# Substitutions at the interface of a nanobody and a Bacillota post-transcriptional regulator

The surface covered by this nanobody lay across the helices and adjoining loops of its target, a post-transcriptional regulator from Bacillota. It mixed aromatic and aliphatic side chains with charged residues and exposed backbone. All structures and binding outcomes here were computed predictions, and none was measured in an experiment.

Target sequence: MTKEEIWEMTLPRYLRNDIEAYVKGVEENSSLLDCLWGEVYGSINSALYSYVISDEQARFLRKKYLGINLEDDEHVD

Starting nanobody: QLQLVESGGGLVQAGGSMRLSCAASRNIEYLFMGWHRQAPGKQRELVAKITRVGTYYADSVKGRFTISRDNTKNTVYLQMNSLKVEDTAVYYCAAEIGAGSPSYWGQGTQVTVSS

Numbering runs sequentially along each chain, without an antibody scheme. On the target, one part of the site comprised Y22, V23, V26, E27, N29, L33, D34 and W37. The other ran from helical K63–L66 into the loop at G67–E71. Each variant was built on and compared with the template, meaning the best design up to that point.

## 1. Y30M+V53S+Y56D

The combination Y30M+V53S+Y56D was expected to hurt binding severely. In the template, binder Y30 in CDR1 rested against target Y22, L33 and W37. In CDR2, V53 met target G67 and I68, while Y56 lay against target L70 and E71. The variant could not be placed reliably. Shrinking these side chains probably removed useful packing, but their effects could not be separated.

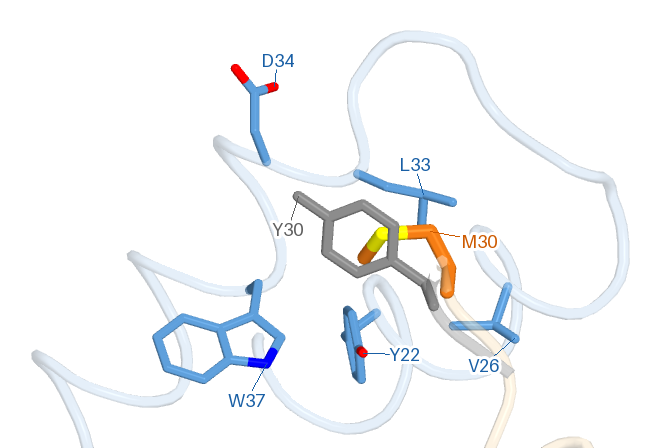
Y30M overlaid on the template pose, with the old side chain gray, the new one orange, and target Y22, L33 and W37 among the blue residues. Each close-up shows one of several predicted models, with close polar atoms joined by dashes; the text follows the consensus of the predictions, so the two can differ.

## 2. G54P

On its own, G54P was expected to hurt greatly. Binder G54 had only grazed target G67 and L70, so lost contacts hardly explained why no dependable complex emerged. Glycine can adopt backbone angles that proline cannot, and the shape of CDR2 may have required them.

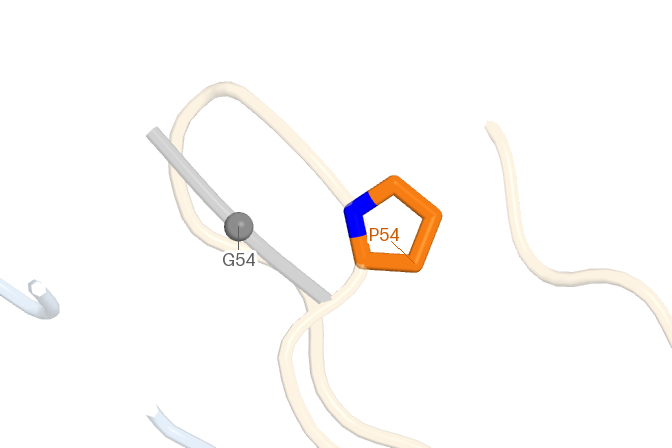
G54P overlaid on the template pose, with no target residue near enough to draw.

## 3. N27S+Y57Q

Little difference was expected from N27S+Y57Q, and the template was kept. Binder position 27 brushed target N29 with either side chain. Binder Q57 lacked the backbone hydrogen bond that Y57 had made to target E71, while binder A99 gained a backbone-to-backbone bond with target K64. The gain may have offset the loss.

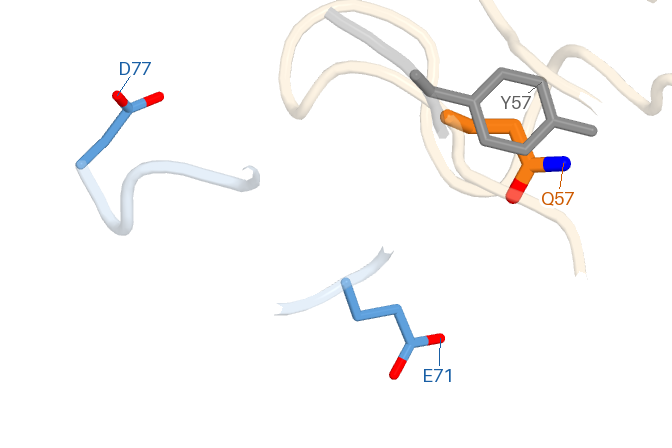
Y57Q with target E71 and D77.

## 4. R26I+F32W

Together, R26I+F32W were expected to hurt badly. Binder R26 had hydrogen-bonded to target N29 and the backbone of V26, which an isoleucine side chain cannot do. Binder F32 had sat against target K64–G67, where tryptophan may have been too bulky. Either substitution could have explained the lack of a convincing pose.

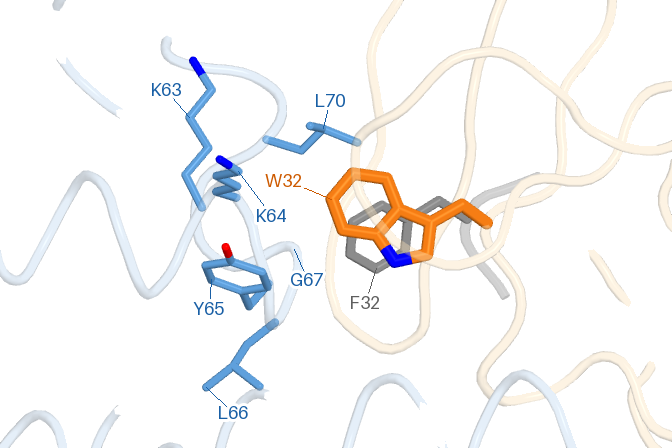
F32W with target K63–G67 and L70.

## 5. Y30W

Although it kept an aromatic side chain, Y30W was expected to hurt substantially, and the binder's placement became uncertain. Methionine had also fared poorly here, albeit with other substitutions. The patch formed by target Y22, L33 and W37 therefore seemed to suit tyrosine in particular, and hydrophobicity alone was apparently insufficient.

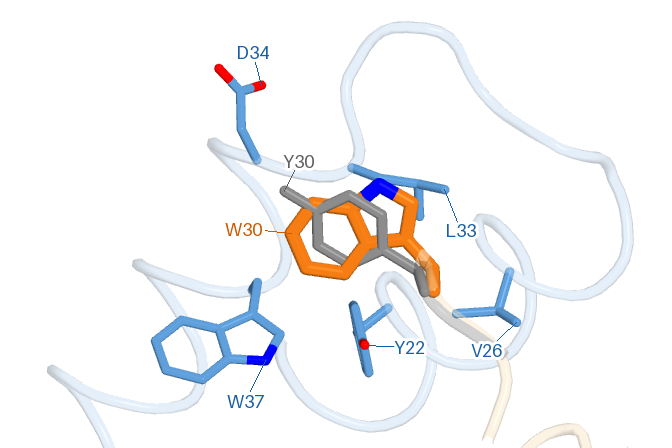
Y30W on the template pose, beside target Y22, L33 and W37.

## 6. R26Y+Y30W+R52D

R26Y+Y30W+R52D was also expected to hurt heavily, and it yielded no reliable complex. It replaced the binder's hydrogen-bonding R26 and reversed the charge of R52, which had skimmed target W37. Because Y30W alone had a similar outcome, the variant said little about those two substitutions.

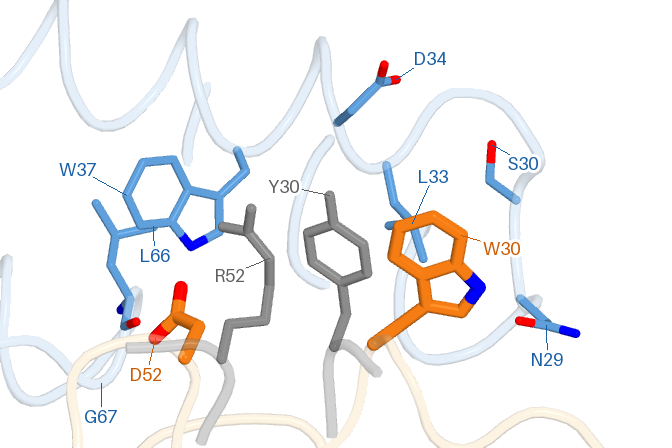
Y30W+R52D on the template pose, near target L33, D34 and W37.

## 7. K49M+V53Q+Y56R

Altering CDR2 with K49M+V53Q+Y56R was expected to hurt sharply. All three original residues had leaned on the target loop: K49 on L70, V53 on G67 and I68, and Y56 on L70 and E71. No trustworthy pose remained. Polar glutamine may have been a poor partner for target I68, although that substitution was never isolated.

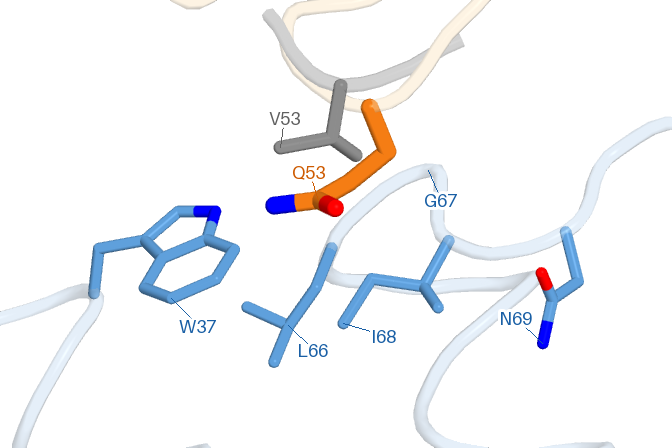
V53Q overlaid on the template pose, with target W37 and L66–N69.

## 8. R26W+Y56F

The pair R26W+Y56F was expected to hurt, so the starting nanobody remained the template. Binder W26 lay against target E27 and N29 without arginine's hydrogen bonds. Binder F56 still covered target L70 and E71, but the backbone bonds from binder positions 56 and 57 to E71 disappeared. Packing apparently did not compensate for the missing polar contacts.

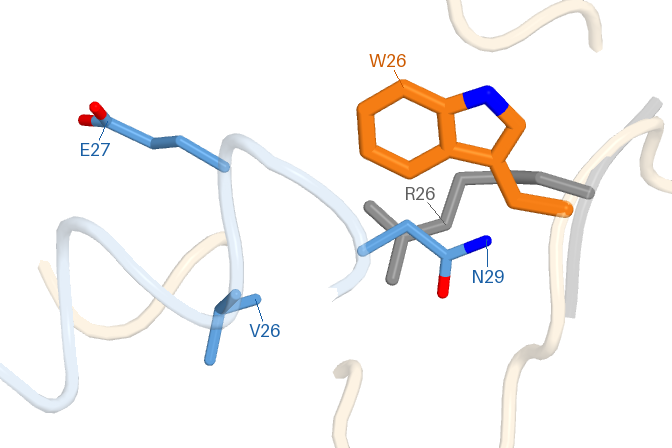
R26W with target V26, E27 and N29.

## 9. F32I+Y56D+G98Y

F32I+Y56D+G98Y was expected to help, and it became the template. In CDR3, G98 had scarcely reached the target, whereas Y98 settled against target V23, K64 and Y65. Neighbouring binder A99 gained a backbone-to-backbone hydrogen bond with target K64.

Elsewhere the interface thinned. Binder I32 only brushed target K64, D56 had no persistent partner, K49 left target L70, and Y57 lost its bond to target E71. These contacts suggested that the new ring outweighed the losses, though G98Y was not tested alone.

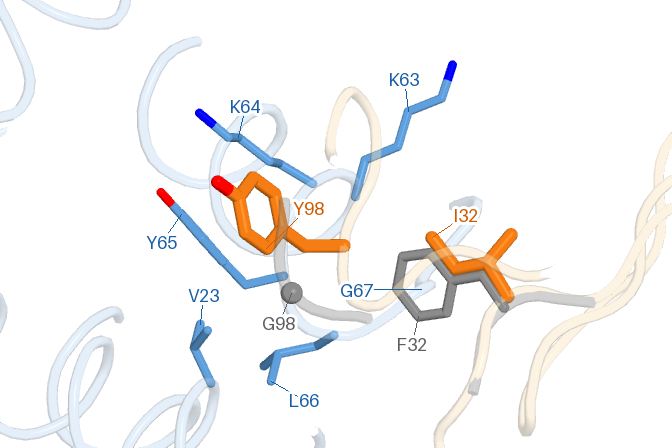
F32I+G98Y with target V23 and K63–G67.

## 10. A99L

A99L was expected to help further and was carried forward. Alanine had contacted only target K64. Leucine preserved that packing and the backbone hydrogen bond while extending to target K63 and L70, and binder D56 came into contact with target E71. Lysine has a long hydrocarbon stem beneath its charge, which probably made this patch hospitable to a larger aliphatic residue.

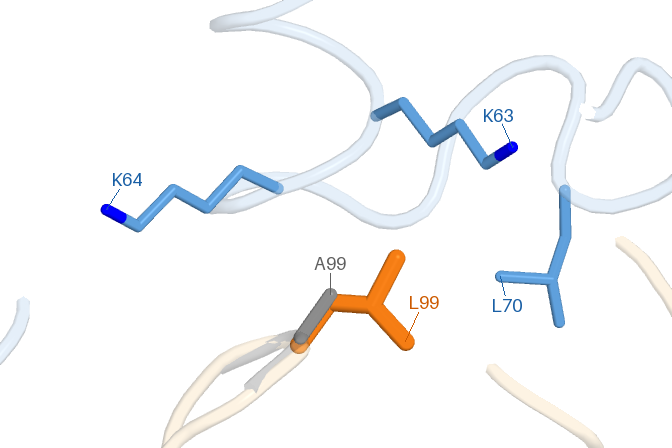
A99L with target K63, K64 and L70.

## 11. I32F+T51S

The substitutions I32F+T51S were expected to help, and both entered the template. The restored binder F32 spread across target Y65, G67 and L70, where isoleucine had made almost no contact. Binder S51 kept threonine's packing on target G67 and its hydrogen bond to that backbone, and binder K49 returned to target L70. The contacts changed most around the ring, but the benefit could not be assigned to either substitution.

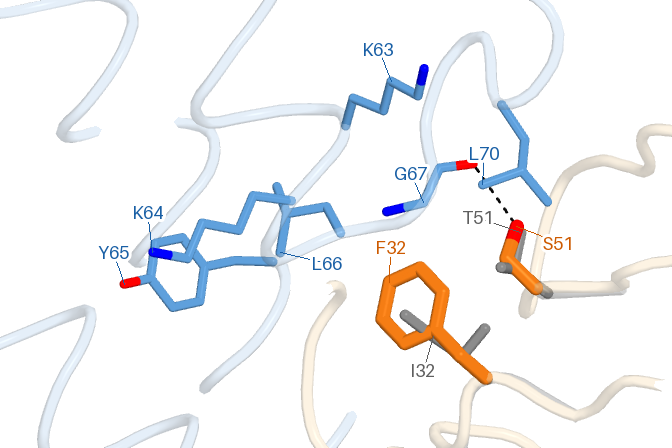
I32F+T51S with target K63–G67 and L70.

## 12. S51T+G54S+L99A

S51T+G54S+L99A was expected to hurt markedly, and no credible pose was found. It removed the binder leucine that had covered target K63, K64 and L70. Yet binder T51 and A99 had both appeared in well-defined complexes. Suspicion therefore also fell on G54S, in keeping with the proposed need for glycine in CDR2.

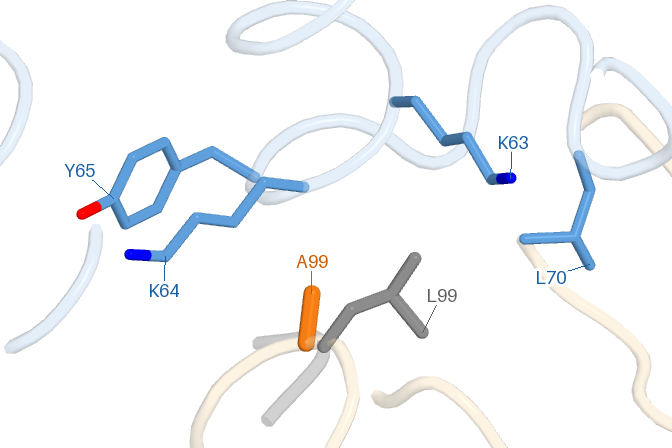
L99A on the template pose, with target K63, K64, Y65 and L70.

## 13. F32S+S51Q

Introducing F32S+S51Q was expected to hurt. Binder S32 kept none of the ring's contacts, and Q51 hydrogen-bonded to the backbone of target K63 instead of G67. The nanobody shifted, forming backbone bonds from its R52 and V53 to target G67, and from V53 to target N69. Binder K49 and D56 lost their packing on the target loop. The added bonds seemingly could not repay the lost packing.

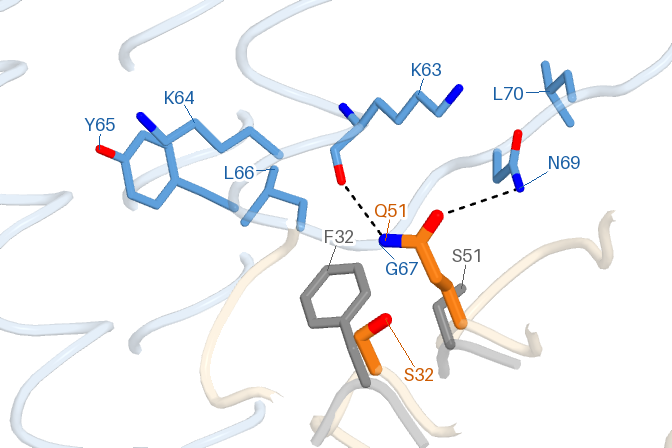
F32S+S51Q with target K63–G67, N69 and L70.

## 14. I50F+V53F+I97R

The set I50F+V53F+I97R was expected to hurt severely, leaving the binding geometry unresolved. Binder I50 had lightly touched target L70 and V53 had rested on target I68, so two phenylalanines may have crowded CDR2. Binder I97 had packed against target V26 and E27. Arginine might in principle pair with that glutamate, but it lacks isoleucine's compact nonpolar shape.

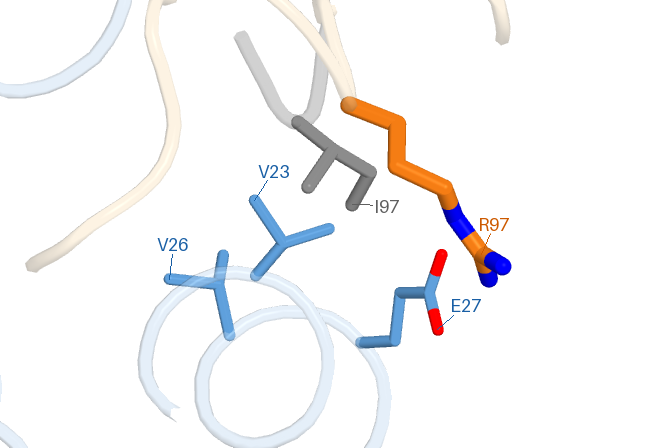
I97R on the template pose, with target V23, V26 and E27.

## 15. Y98E

The single substitution Y98E was expected to hurt greatly. The ring's contacts with target V23, K64 and Y65 vanished, and the nanobody took a different pose in which E98 merely grazed target Y41 and G42. Despite the nearby lysine, the original site appeared to favor a broad ring over a negative charge. This supported a role for Y98 in variant 9.

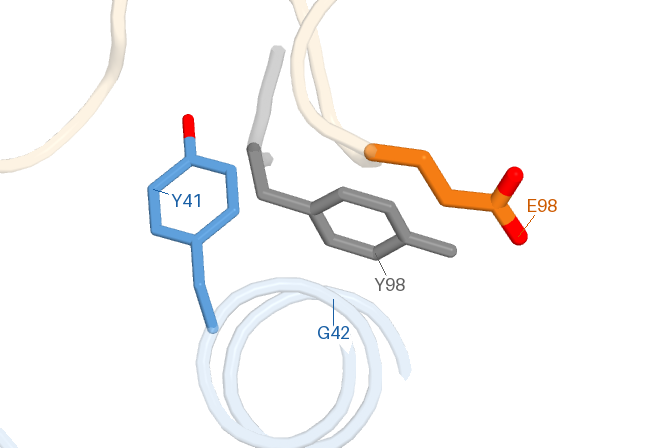
Y98E with target Y41 and G42, with the template binder overlaid on the variant's pose.

## 16. R52W+D56E+I97R

Combined, R52W+D56E+I97R were expected to hurt badly, and the complex could not be modelled with confidence. Binder R52 had only skirted target D34 and W37, while D56 had rested on target L70 and E71. The recurrence of I97R hinted that isoleucine's packing against target V26 and E27 mattered, but other substitutions accompanied it both times.

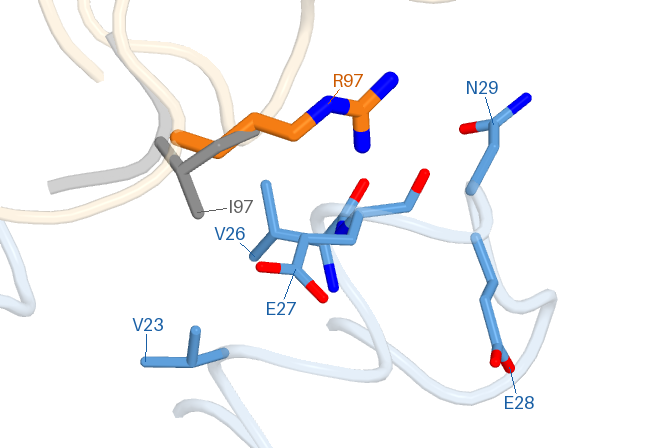
I97R overlaid on the template pose, with target V23 and V26–N29.

## 17. L31I+R52T+G54R

L31I+R52T+G54R was expected to hurt by a wide margin. Binder I31 kept a faint contact with target V26, T52 had no stable partner, and R54 reached target N69. Binder Y30 exchanged its hydrogen bond to the backbone of target D34 for one to the side chain, while binder F32 and K49 both lost target L70. Replacing the glycine may again have distorted CDR2, though the other substitutions could have contributed.

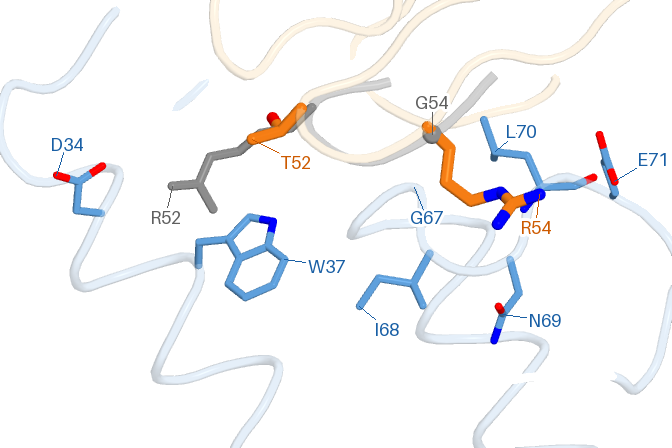
R52T+G54R with target D34, W37 and G67–E71.

## The final design

The best design overall was variant 11: QLQLVESGGGLVQAGGSMRLSCAASRNIEYLFMGWHRQAPGKQRELVAKISRVGTDYADSVKGRFTISRDNTKNTVYLQMNSLKVEDTAVYYCAAEIYLGSPSYWGQGTQVTVSS

It differed from the start by T51S+Y56D+G98Y+A99L. Its interface was modelled with confidence, and it was predicted to bind far better than the starting nanobody.

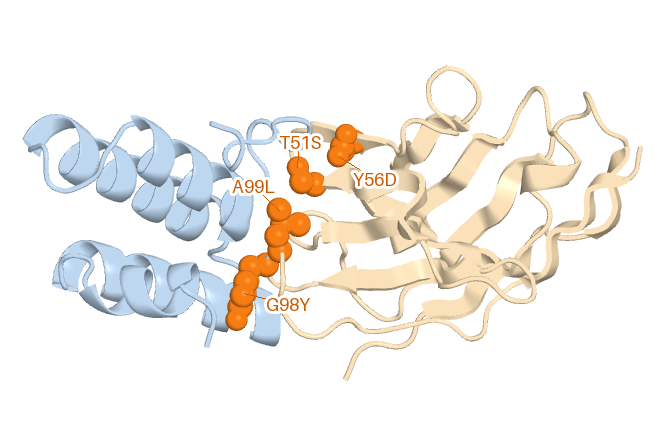
The whole final complex, with the target pale blue, the binder pale orange, and side chains that differ from the start as orange spheres.

## What the target wanted from a binder

In CDR1, the predictions favored arginine at 26 for hydrogen bonds to target V26 and N29, tyrosine at 30 against target Y22, L33, D34 and W37, and phenylalanine at 32 over target Y65, G67 and L70. In CDR3 they favored broad nonpolar contact: isoleucine at 97 against target V26 and E27, tyrosine at 98 spanning target V23, K64 and Y65, and leucine at 99 against target K63, K64 and L70.

In CDR2, the favored design had a small hydroxyl side chain at 51 bonding to the backbone of target G67, valine at 53 on target I68, and glycine at 54. Binder K49 and D56 completed the cover of target L70 and E71, although no preference at either position was isolated.

The clearest things to avoid in the binder were tryptophan at 30, proline at 54 and glutamate at 98, each predicted to hurt greatly on its own. Combined substitutions argued more tentatively against replacing R26, V53 or I97, shrinking F32, or putting other side chains at position 54.